# Editing an antibody Fv against tubulin-specific chaperone A

The target, tubulin-specific chaperone A from Trebouxiaceae: MADQEIRQVKIKTGSVRRLAKELALYEKEREAEQAKVDRLKADGAEIHDLKHAENVLAEASMMIPDTRQRLQAALGDLKYLVAEVEDNPDVIASEEFAAAKAIIAEMEPLFQ

The starting Fv: VH: QVQLKESGPGLVAPSQSLSITCTVSGFSLTSYRVNWVRQPPGKGLEWLGMIIRSGYAFYNSALKSRLSISKDNSKSQVFLKMNSLHTDDTARYYCARENIDSSMYWGQGTTLTVSS VL: DIQMTQSPASLSASVGETVTITCRASGNIVSELAWYQQKQGKSPQLLVYYASFLEDGVPSRFSGSGSGTQYSLKINSLQPEDFGSYYCQHELFPPYTFGGGTKLEIK

The modelled site is helical. Target Leu25 and Tyr26 offer nonpolar surface amid basic Arg17, Arg18, Lys21 and Lys28 and acidic Glu22 and Glu29. Binder residues are marked VH or VL, and numbering is sequential along each chain.

All structures and outcomes here are computed, with each effect reflecting how a model rates the predicted interface rather than a measurement. Each variant is compared with the template, the best design up to that point.

## VH F58Y

VH Phe58 in CDR-H2 rests against target Leu25 and Lys28. What does adding a hydroxyl to its ring do?

The edit is predicted to impair binding severely. The model cannot place this variant with confidence, so the cause is uncertain, but the hydroxyl may fit poorly against nonpolar surface.

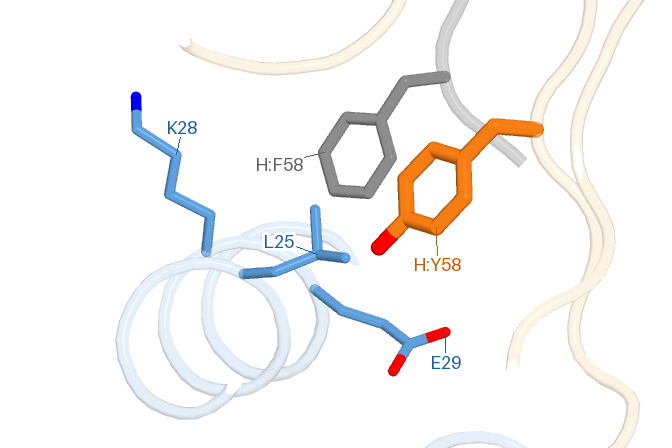
VH F58Y, with the old side chain gray, the new one orange, and target Leu25, Lys28 and Glu29 blue. Each close-up shows one of several predicted models, with close polar atoms joined by dashes; the text goes by what most predictions agree on, which may be fewer bonds.

## VH Y56S

What if VH Tyr56, which lies against target Glu29 from CDR-H2, becomes serine?

The variant is far less likely to bind, by the model. No reliable arrangement emerges; serine is probably too short to replace the ring's packing.

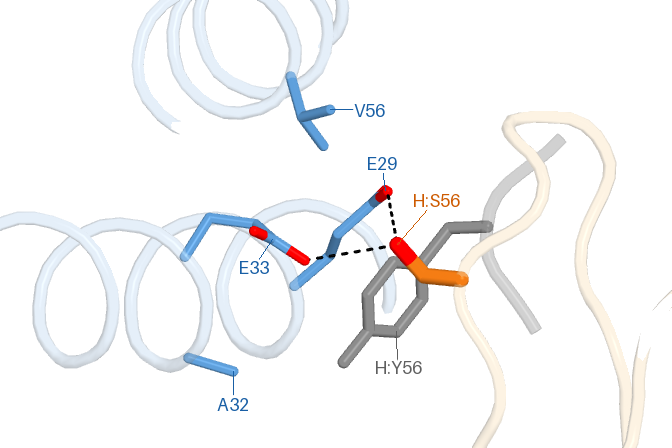
VH Y56S with target Glu29, Ala32 and Glu33.

## VL E32K

VL Glu32 in CDR-L1 forms a salt bridge with target Lys21. How does lysine fare in its place?

It is expected to reduce affinity sharply. The predicted complex is unreliable, but a positive charge facing Lys21 would plausibly turn attraction into repulsion.

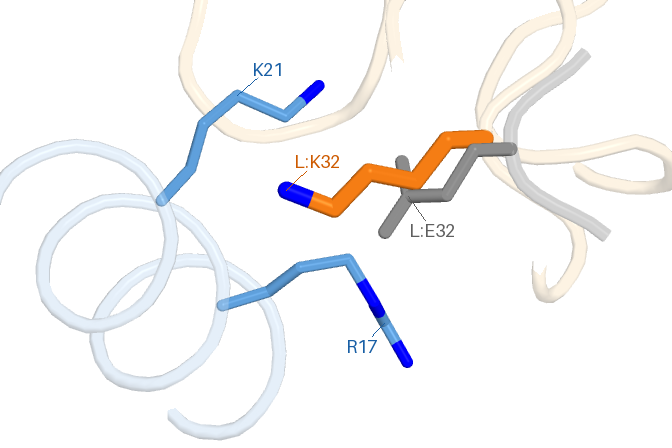
VL E32K, laid onto the earlier design's pose, with target Arg17 and Lys21.

## VH I100Y

VH Ile100 in CDR-H3 sits against target Arg18. What happens with tyrosine there?

The edit is predicted to be neutral, and the template stays. Tyrosine touches both Arg18 and Lys21 of the target, yet the wider contact brings no evident gain.

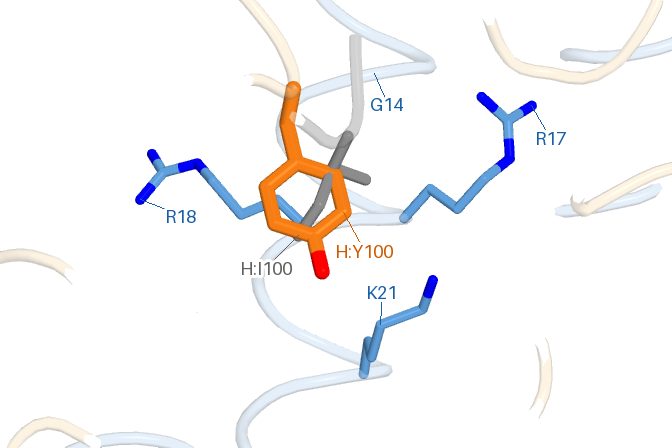
VH I100Y with target Arg17, Arg18 and Lys21.

## VL Y50H

How does histidine compare with VL Tyr50, the CDR-L2 residue lying against target Arg17?

It is expected to hurt. The model settles on no dependable pose, though the smaller ring may offer arginine a poorer surface to lie on.

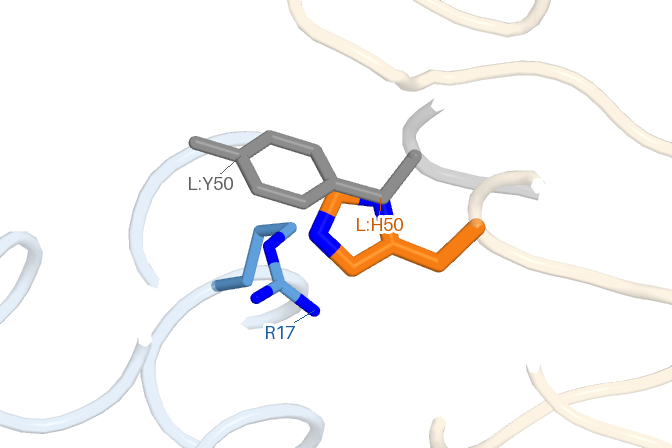
VL Y50H with target Arg17.

## VH I100F

What if VH Ile100, beside target Arg18, becomes phenylalanine?

Predicted binding is about the same, so isoleucine remains. The ring keeps the Arg18 contact, while VH Arg53 comes close to that like-charged residue. Extra aromatic bulk seems to offer little here.

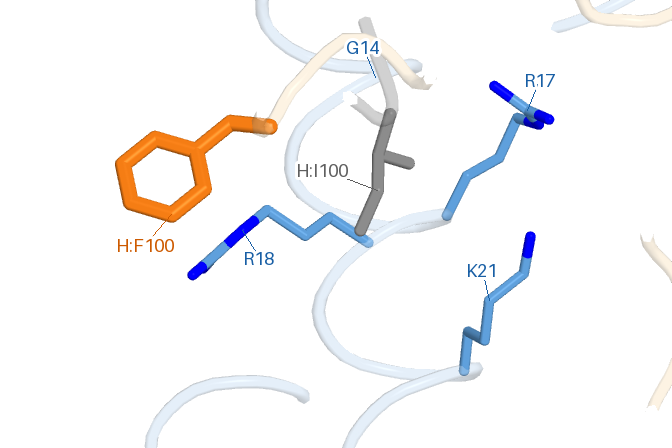
VH I100F with target Arg17, Arg18 and Lys21.

## VL Y96R

VL Tyr96 in CDR-L3 only grazes target Lys21 and Leu25. What follows from making it arginine?

The edit is predicted to be strongly deleterious, with no trustworthy pose. A positive charge near Lys21 may be unwelcome, or the tyrosine may support the neighbouring loops.

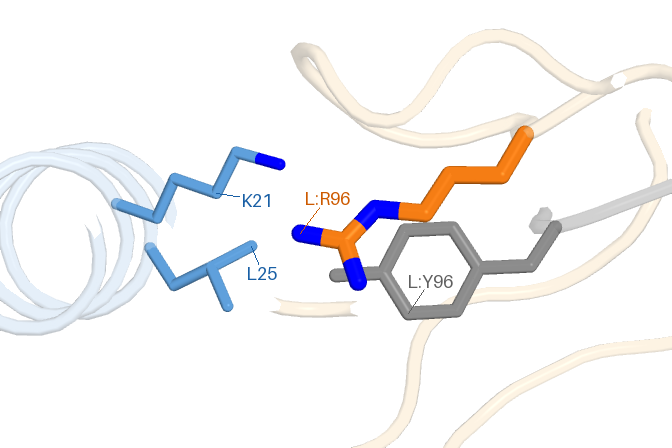
VL Y96R with target Lys21 and Leu25.

## VL F93E

VL Phe93 in CDR-L3 leans on target Ala24. What does glutamate do there?

It is expected to enhance affinity greatly, and this variant becomes the template. VL Glu93 lies along target Lys28 and forms a salt bridge with it. Pairing that charge appears more useful than covering a small alanine with a ring.

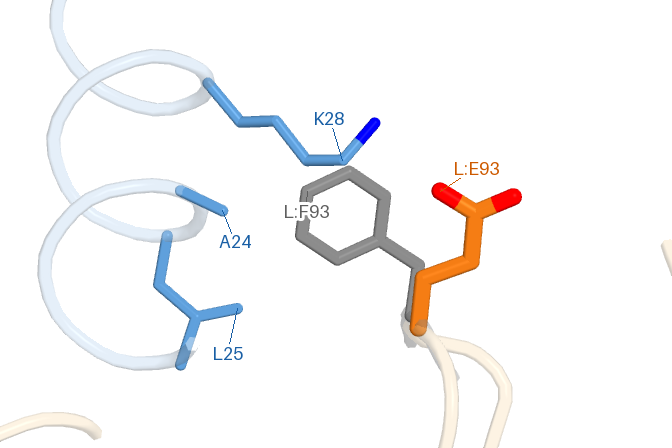
VL F93E with target Ala24, Leu25 and Lys28.

## VH I100H

With VL Glu93 in place, what if VH Ile100, still against target Arg18, becomes histidine?

The edit is predicted to improve binding and is carried forward. Histidine hardly meets Arg18, while the backbone hydrogen bond between VL Leu54 and target Lys10, seen in the starting design, returns. A polar ring may suit these charged surroundings, but its own contacts do not explain the gain.

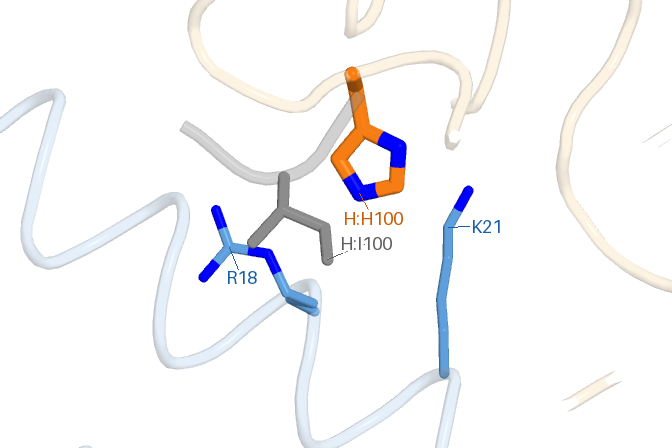
VH I100H, with the old binder laid onto the new pose, beside target Arg18 and Lys21.

## VL Y96W

VL Tyr96 now just brushes target Leu25. How does tryptophan fare?

By the model, this variant is less likely to bind. Tryptophan skims target Lys21 instead, and VL Tyr50 loses contact with target Ala99. Together with the arginine result, this suggests that tyrosine's fit matters despite its light contact.

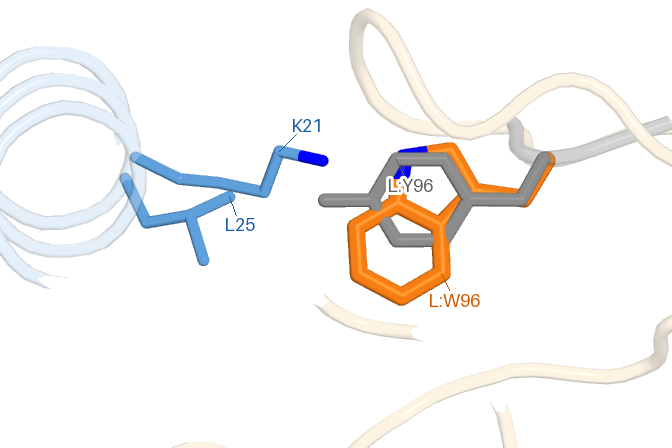
VL Y96W with target Lys21 and Leu25.

## VL E32D

In the template, VL Glu32 forms salt bridges with target Arg17 and Lys21. What does shortening it to aspartate do?

The edit is predicted to be beneficial and joins the template. Aspartate keeps only the Lys21 bridge, and VH Asp101 gains a backbone hydrogen bond with that lysine. CDR-L2 meanwhile gives up some contacts with target Lys10 and Ala99. The shorter acid may let the loops settle better around Lys21.

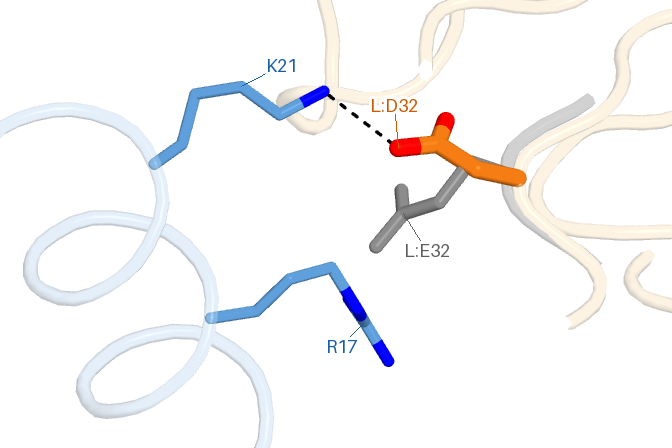
VL E32D with target Arg17 and Lys21.

## VL E93Y

What if VL Glu93, the salt-bridge partner of target Lys28, becomes tyrosine?

Affinity is expected to fall. Tyrosine scarcely reaches Lys28 and cannot pair with its charge. Both aromatic residues seen here trail glutamate, which points to the charge as the useful feature.

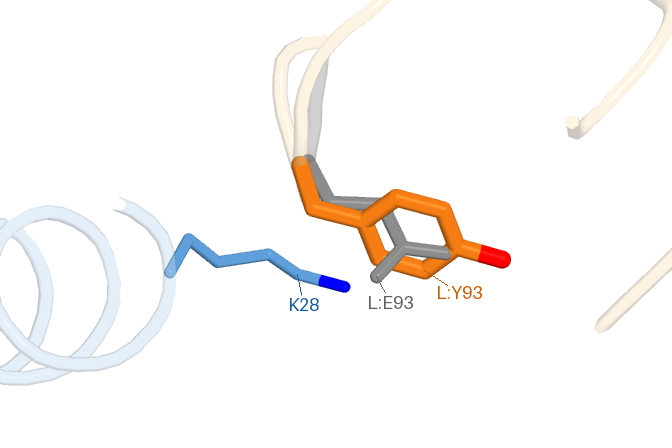
VL E93Y with target Lys28.

## VH M50I

VH Met50 in CDR-H2 touches target Leu25. What does branched isoleucine change?

Little, in predicted binding, and methionine stays. Isoleucine makes no consistent target contact, and VH Tyr56 loses touch with target Glu33. Other residues around Leu25 may make the methionine contact dispensable.

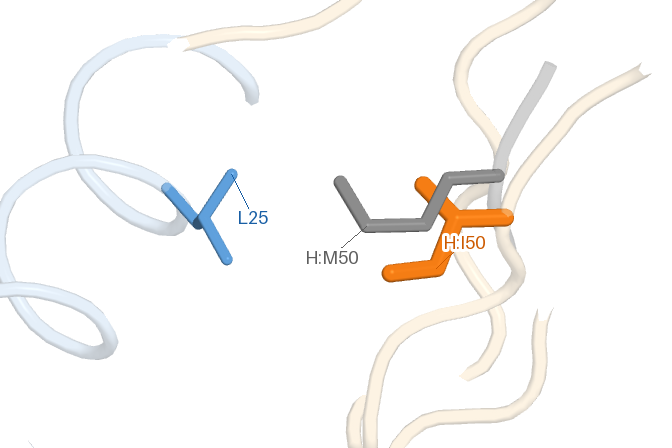
VH M50I with target Leu25.

## VH R33Y

VH Arg33 in CDR-H1 forms a salt bridge with target Glu22 and rests on Leu25. How does tyrosine compare?

It is predicted to impair binding. The ring contacts both residues, but the bridge is gone, and VH Asp101 loses its packing against target Arg18 and its hydrogen bond with Lys21. New VL contacts with target Lys10 apparently do not compensate.

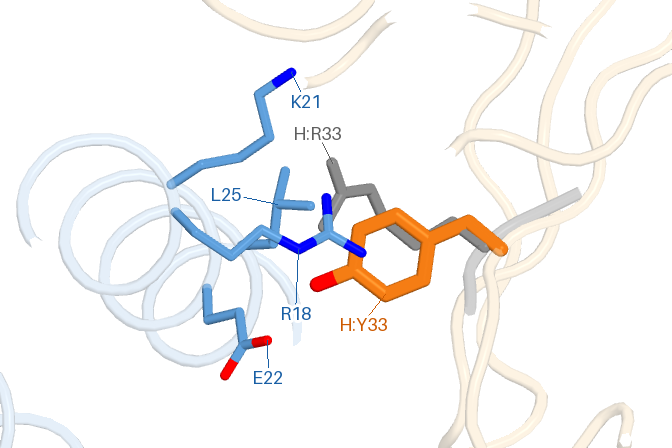
VH R33Y with target Arg18, Lys21, Glu22 and Leu25.

## VH Y56L

VH Tyr56 now spans target Glu29, Ala32 and Glu33. What happens with leucine?

The edit is expected to hurt badly. Leucine reaches only Glu29, VH Ser54 loses its hydrogen bond to that residue, and VH Arg33 and Ile52 leave target Leu25. VH Arg53 picks up target Asp66 and Thr67, suggesting that the loop sits differently without the broad ring.

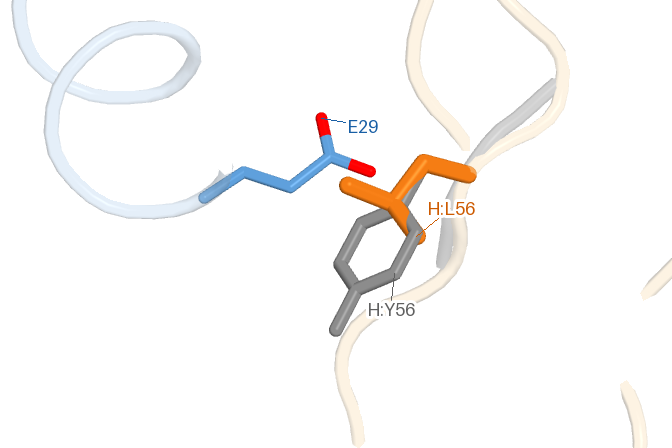
VH Y56L, with the old binder laid onto the new pose, beside target Glu29.

## VH Y56H

What if histidine replaces VH Tyr56 over target Glu29, Ala32 and Glu33?

The model finds this variant less likely to bind. Histidine retains only the Glu29 contact. The penalty is milder than with leucine, perhaps because a flat ring partly mimics tyrosine while lacking its reach.

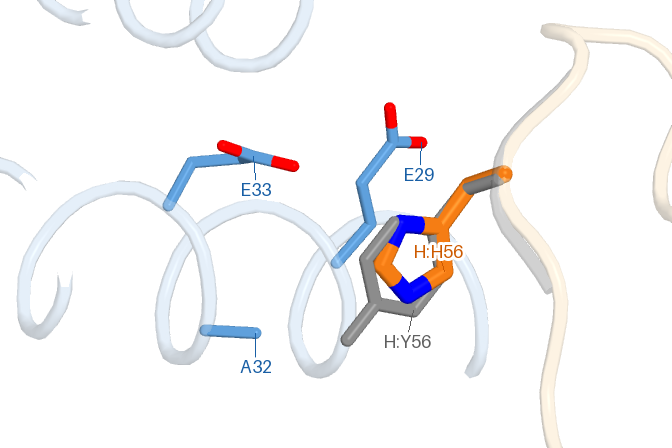
VH Y56H with target Glu29, Ala32 and Glu33.

## VH I100H with VL E32D/F93E

The best design overall carries VH I100H and VL E32D/F93E. Its interface is confidently modelled, and it is predicted to be far more likely to bind than the starting Fv.

Its sequence: VH: QVQLKESGPGLVAPSQSLSITCTVSGFSLTSYRVNWVRQPPGKGLEWLGMIIRSGYAFYNSALKSRLSISKDNSKSQVFLKMNSLHTDDTARYYCARENHDSSMYWGQGTTLTVSS VL: DIQMTQSPASLSASVGETVTITCRASGNIVSDLAWYQQKQGKSPQLLVYYASFLEDGVPSRFSGSGSGTQYSLKINSLQPEDFGSYYCQHELEPPYTFGGGTKLEIK

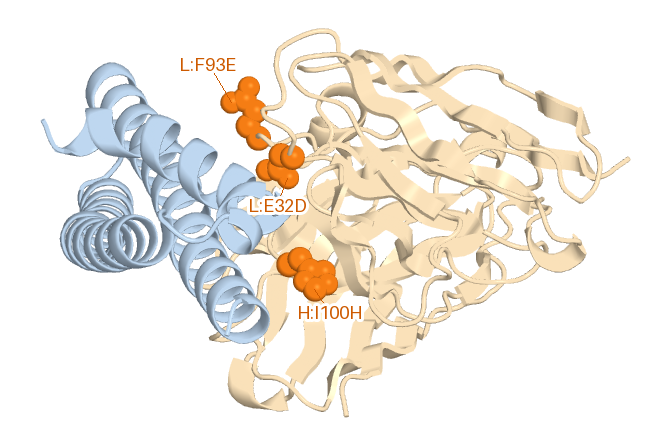
The final complex, with the target pale blue, the binder pale orange and the side chains that differ from the start as orange spheres.

What does this target want from a binder?

The predictions favor complementary charges around a nonpolar centre. An acid at VL 93 pairs with target Lys28, a short acid at VL 32 with Lys21, and VH Asp101 with Arg18, while VH Arg33 and Arg53 meet target Glu22. VH Ile52, VH Phe58 and VL Pro94 cover target Leu25.

They also favor tyrosine at VH 56 across target Glu29, Ala32 and Glu33, at VL 50 against Arg17, and at lightly contacting VL 96. Histidine is preferred at VH 100, where larger rings are neutral, and VH 50 tolerates isoleucine.

The model argues against positive charges near target Lys21, trading the salt bridges of VH 33 or VL 93 for rings, shrinking VH Tyr56 or VL Tyr50, enlarging VL Tyr96, and adding a hydroxyl to VH Phe58.